User: The target is the plasmid stabilization protein ParE from Sphingobacteriaceae: MSLPILWTDEAKETFDNTLIQIEHKWGTSSAAKFVSQANRTLNTITLQPYLFKASYTSNVRQAFITKQTSMFYEVHSTYIAVLFFWDNRQEPIL

The starting antibody Fv, with heavy (HC) and light (LC) chains, is: VH: QVQLVESGGGVVQPGRSLRLSCAASGFTFSDFAMHWVRQTTGKGLEWVAIISSDGDDTYYADSVKGRLTISRDNSKNTLYLQMNSLRVEDTALYYCARTLLLLSRSSTYDNIWGQGTMVTVSS VL: DIQMTQSPSTLSASVGDRVTITCRASQSIDNLLAWYQQKPGKAPNLLIYKASSLASGVPSRFSGSGSGTEFTLTISSLQPDDFATYYCQQFDDGYTFGQGTRVEIK

Where do they meet?

Model: At a mostly helical stretch of ParE. The HC covers target residues Glu23 to Thr28, and the LC continues from Ser29 to Arg40. Structures and binding changes here are all predicted, not measured. Numbering is sequential along each chain, and residues without HC or LC are the target's.

User: Are HC serine 107 to tyrosine and LC aspartate 92 to leucine harmful or helpful?

Model: Harmful, by prediction. HC Ser107 has no steady contact, while LC Asp92 makes a salt bridge with Arg40 and a backbone hydrogen bond to Lys33. Leucine cannot keep that bridge, but the variant has no reliable pose, and either edit could be responsible. The start remains the baseline.

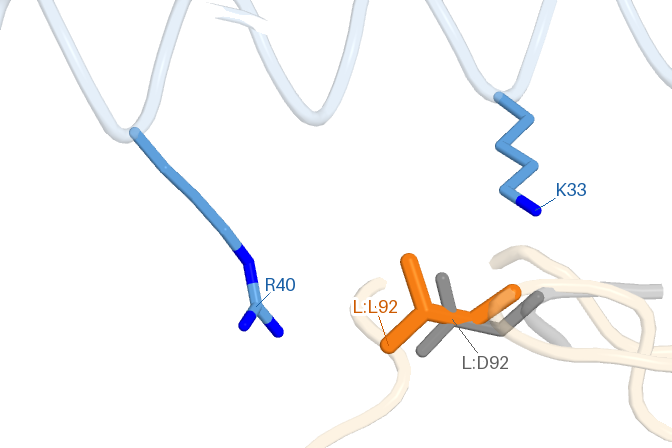
LC aspartate 92 to leucine near Lys33 and Arg40, with the old side chain gray, the new orange and the target blue. Only one of the repeated predictions is pictured each time, with dashes for its possible hydrogen bonds; the text counts only contacts that most of the models share.

User: What happens with HC serine 52 to asparagine and HC tyrosine 109 to proline?

Model: Predicted binding improves greatly. In CDR-H2, HC Ser52 lies against Lys25 and Trp26, whereas asparagine keeps only Trp26. HC position 109 makes no steady contact either way. The pose shifts: HC Phe32 meets His24, HC Ala33 hydrogen-bonds to His24 backbone to backbone, and HC Leu100 reaches Glu23, while HC Ile50 leaves Trp26 and HC Asp57 leaves Lys25. Proline may reshape CDR-H3, though neither edit is isolated. Both enter the baseline.

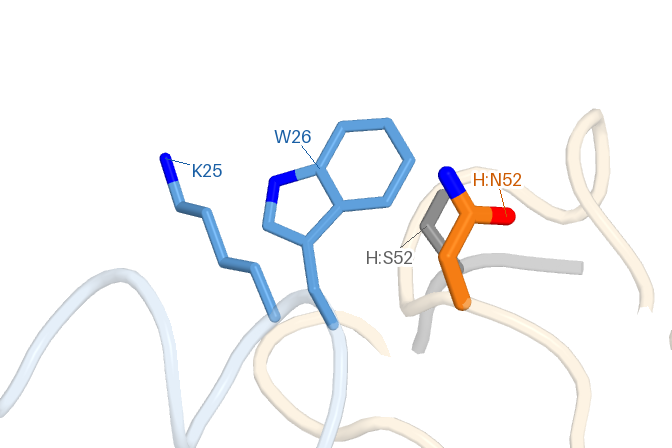
HC serine 52 to asparagine beside Lys25 and Trp26.

User: How does HC alanine 33 to tryptophan with LC tyrosine 95 to leucine compare?

Model: It falls far short in predicted affinity, with no dependable pose. HC Ala33 sits against Trp26, where an indole may not fit. LC Tyr95 hydrogen-bonds to the backbone of Thr28 and Ser29, which leucine's side chain cannot do.

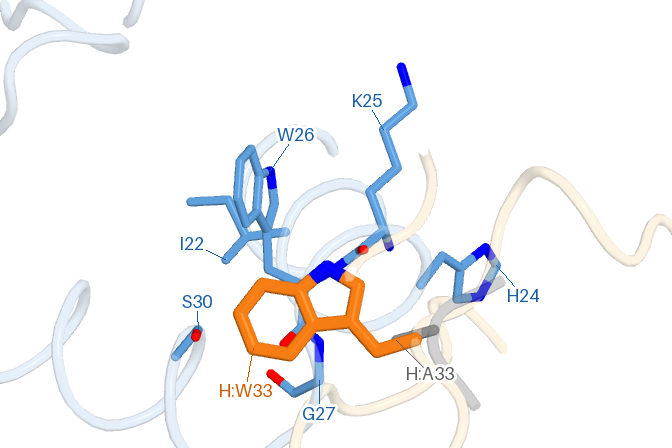
HC alanine 33 to tryptophan, laid onto the baseline pose near His24 and Trp26.

User: Do HC leucine 101 to valine and HC leucine 102 to glycine give better affinity?

Model: No, predicted affinity is much poorer. Both CDR-H3 leucines hydrogen-bond to Glu23 through their backbones, with HC Leu101 also resting on Thr28 and HC Leu102 on Ala31 and Ala32. Valine only grazes Trp26 to Thr28, and glycine bonds to Thr28 instead. The pose shifts, losing the HC Phe32 and HC Ala33 contacts with His24. Smaller side chains probably brace this loop less well.

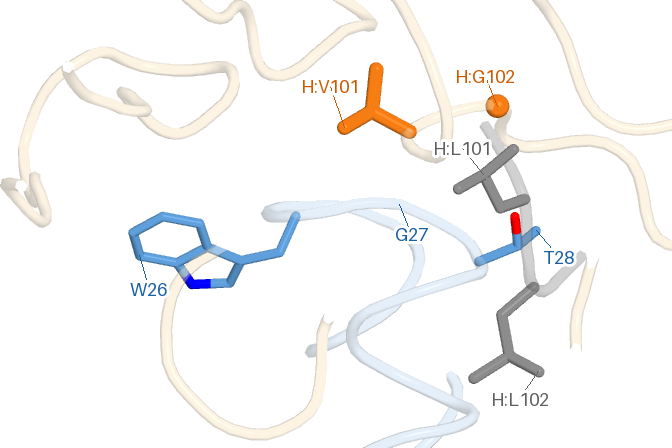
HC leucine 101 to valine and leucine 102 to glycine near Trp26 and Thr28, with the old binder laid onto the new pose.

User: Consider HC alanine 33 to lysine with LC leucine 32 to tyrosine. Does that raise, lower or preserve binding?

Model: It lowers predicted binding sharply, leaving the placement uncertain. Lysine puts a long, charged chain where a methyl meets Trp26. Tyrosine brings a hydroxyl toward nonpolar Ala32, which LC Leu32 covers. Either could be unfavorable.

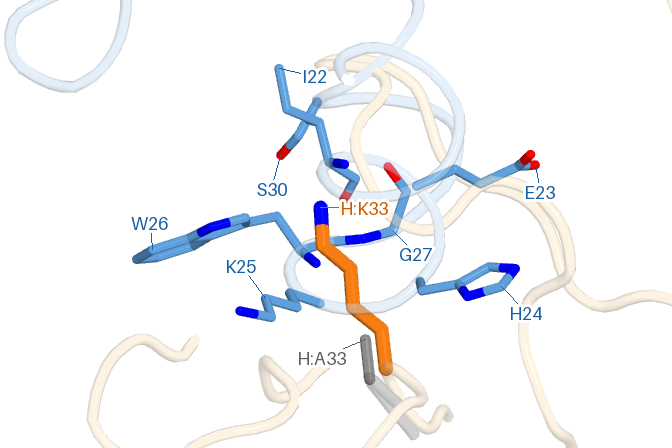
HC alanine 33 to lysine, laid onto the baseline pose near His24 and Trp26.

User: Do HC asparagine 52 to threonine and LC tyrosine 95 to asparagine help or harm?

Model: They are predicted to harm considerably, and no clear pose emerges. Threonine branches close to the backbone, perhaps awkwardly beside Trp26. Asparagine is polar but probably too short to replace LC Tyr95's bonds to Thr28 and Ser29.

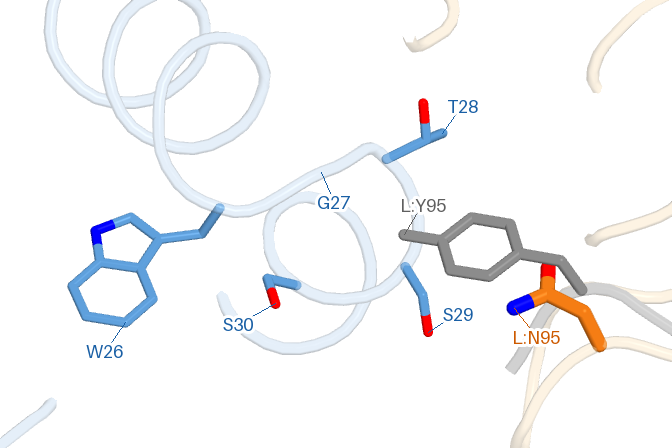
LC tyrosine 95 to asparagine, laid onto the baseline pose near Thr28 and Ser29.

User: What follows from HC asparagine 52 to leucine and LC leucine 32 to valine?

Model: Binding probably deteriorates badly, and the model cannot settle on a pose. Leucine replaces a flat, polar amide against Trp26 with bulkier methyl groups, while the shorter valine may not reach Ala32.

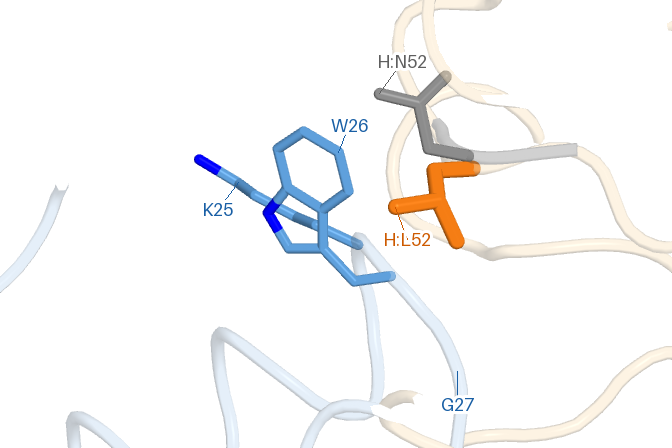
HC asparagine 52 to leucine, laid onto the baseline pose near Lys25 and Trp26.

User: How does HC alanine 33 to phenylalanine with LC aspartate 93 to valine measure up?

Model: It trails the baseline widely in predicted affinity, without a trustworthy pose. The ring may crowd Trp26, and valine cannot make LC Asp93's salt bridge with Lys33.

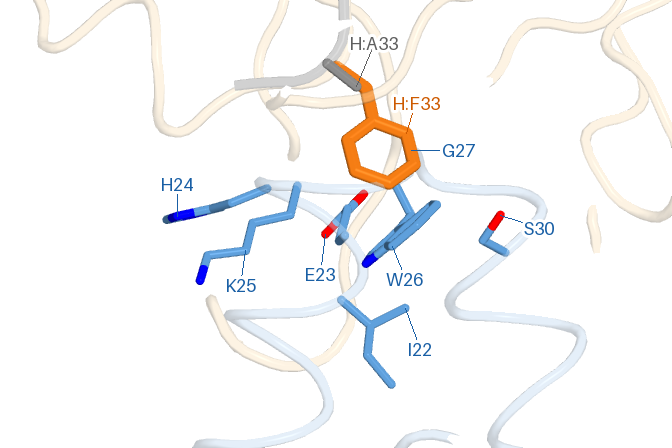
HC alanine 33 to phenylalanine, laid onto the baseline pose near His24 and Trp26.

User: Is affinity better with HC alanine 33 to arginine and HC aspartate 57 to threonine?

Model: No, it is computed to be far poorer, with the pose unresolved. Both original residues touch Trp26. Arginine can stack on aromatic rings, but there may be no room here, and threonine changes the shape and charge of the other contact.

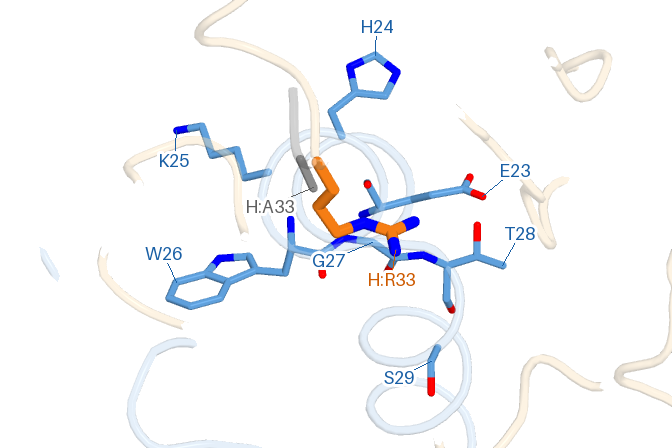
HC alanine 33 to arginine, laid onto the baseline pose near His24 and Trp26.

User: Consider LC leucine 32 to phenylalanine with LC aspartate 92 to leucine. Which way does binding go?

Model: Predicted binding rises. LC Phe32 extends the Ala32 contact to Val35. LC Leu92 keeps aspartate's backbone bond to Ser29 and adds packing against Ala32 and Lys33. LC Asp93 also settles against Lys33, though HC Leu101 loses its bond to Thr28. Together the edits plausibly bury more nonpolar helix surface. Unlike in the starting pose, LC Asp92 has no Arg40 bridge to lose. Both join the baseline.

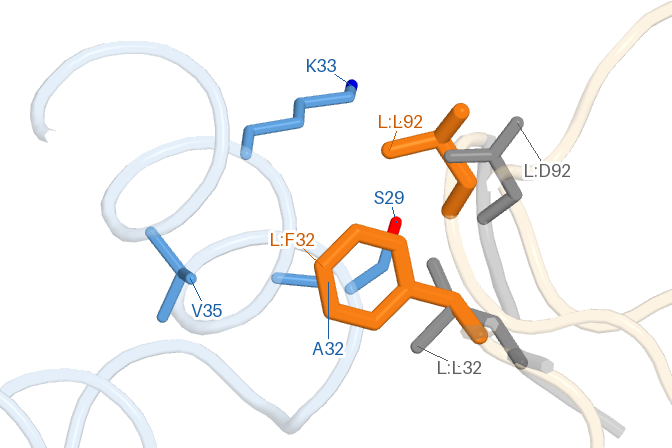
LC leucine 32 to phenylalanine and aspartate 92 to leucine near Ala32, Lys33 and Val35.

User: Are HC asparagine 52 to leucine and HC serine 106 to tyrosine helpful or harmful?

Model: Very harmful, by prediction, with no credible pose. HC Ser106 only brushes Asp16, and tyrosine might crowd that helix. Leucine again replaces the amide against Trp26, which makes it a suspect, though it never appears alone.

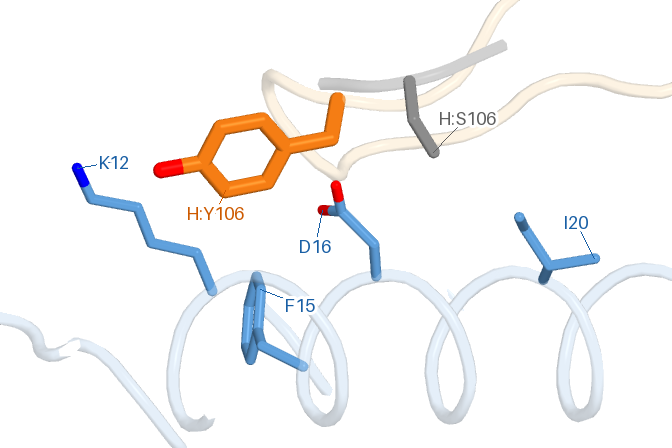
HC serine 106 to tyrosine, laid onto the baseline pose near Asp16 and Ile20.

User: What happens with HC threonine 99 to leucine and LC phenylalanine 91 to tyrosine?

Model: Binding probably drops steeply, and the arrangement becomes uncertain. HC Thr99 bonds to Thr28 through its backbone, and LC Phe91 lies against Thr28 and Ala32. This junction may lack space for a larger side chain or an added hydroxyl.

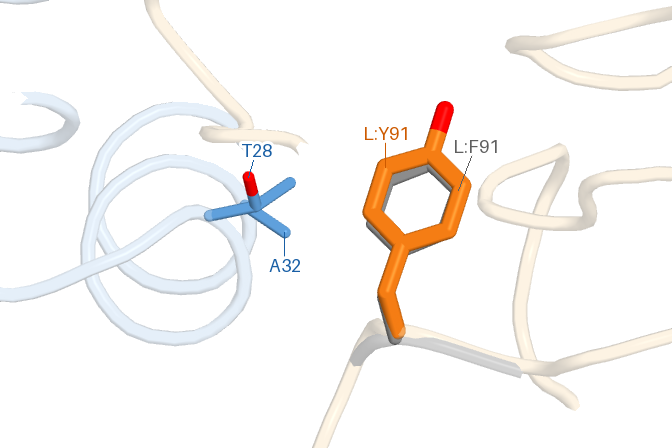
LC phenylalanine 91 to tyrosine, laid onto the baseline pose near Thr28 and Ala32.

User: How does HC leucine 102 to arginine with LC tyrosine 95 to lysine compare?

Model: It falls well short in predicted binding and has no convincing pose. HC Leu102 now rests on Glu23, so arginine might pair with that carboxylate, but no benefit shows. Flexible lysine probably cannot reproduce LC Tyr95's fit against Thr28 and Ser29.

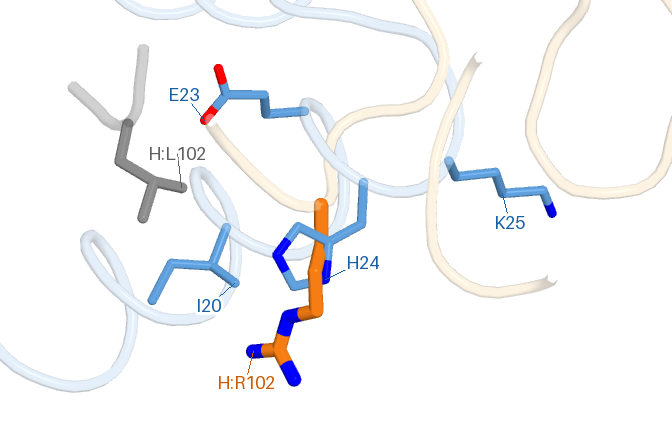
HC leucine 102 to arginine, laid onto the baseline pose near Ile20 and Glu23.

User: Do HC serine 53 to threonine and LC glycine 94 to alanine improve affinity?

Model: No, expected affinity is far poorer, with no firm pose. HC Ser53 and LC Gly94 use their backbones to bond to Lys25 and Ser29, respectively. Each edit adds just a methyl, which might disturb these close approaches, but the contacts alone do not explain so large a loss.

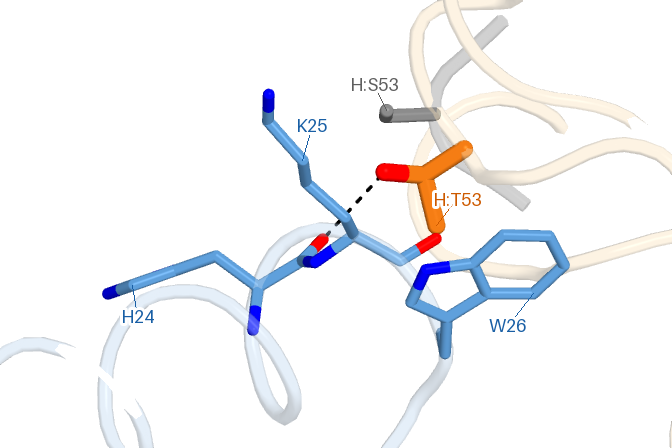
HC serine 53 to threonine near His24, Lys25 and Trp26.

User: Consider HC alanine 33 to proline with HC leucine 101 to aspartate. What is the effect?

Model: Predicted binding falls heavily, and the pose is unreliable. Proline lacks the backbone NH that may support the His24 bond. Aspartate replaces nonpolar packing on Thr28 with a negative charge near Glu23.

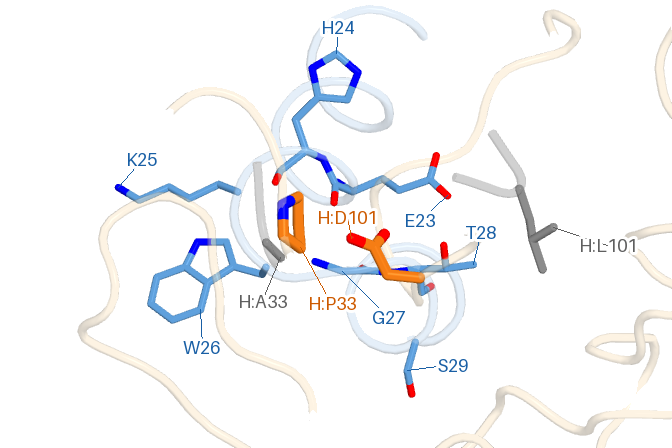
HC alanine 33 to proline and leucine 101 to aspartate, laid onto the baseline pose near Glu23, His24 and Thr28.

User: Which design is best overall?

Model: The one carrying HC Asn52, HC Pro109, LC Phe32 and LC Leu92, predicted to bind far better than the start, with a confidently modelled interface: VH: QVQLVESGGGVVQPGRSLRLSCAASGFTFSDFAMHWVRQTTGKGLEWVAIINSDGDDTYYADSVKGRLTISRDNSKNTLYLQMNSLRVEDTALYYCARTLLLLSRSSTPDNIWGQGTMVTVSS VL: DIQMTQSPSTLSASVGDRVTITCRASQSIDNFLAWYQQKPGKAPNLLIYKASSLASGVPSRFSGSGSGTEFTLTISSLQPDDFATYYCQQFLDGYTFGQGTRVEIK

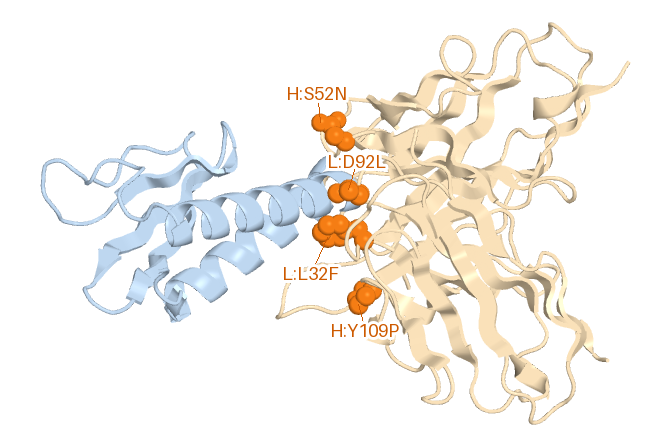
The final complex, with the target pale blue, the binder pale orange and changed side chains as orange spheres.

User: What does this target want from a binder?

Model: The predictions favor small HC Ala33 and polar HC Asn52 against Trp26, with backbone bonds from HC Ala33, HC Ser53 and LC Gly94 to His24, Lys25 and Ser29. In CDR-H3, they favor keeping the leucines at HC 100 to 103 across Glu23, Thr28 and the neighboring helix surfaces. Nonpolar LC Phe32, LC Phe91 and LC Leu92 surround Ala32, and LC Tyr95 reaches the Thr28 and Ser29 backbone. Opposite charges pair HC Arg105 with Asp16 and LC Asp93 with Lys33.

They disfavor bulk or proline at HC 33, threonine or leucine at HC 52, shrinking or charging HC Leu101 and HC Leu102, and replacing LC Tyr95. Every design pairs two edits, so each single-position preference remains an inference.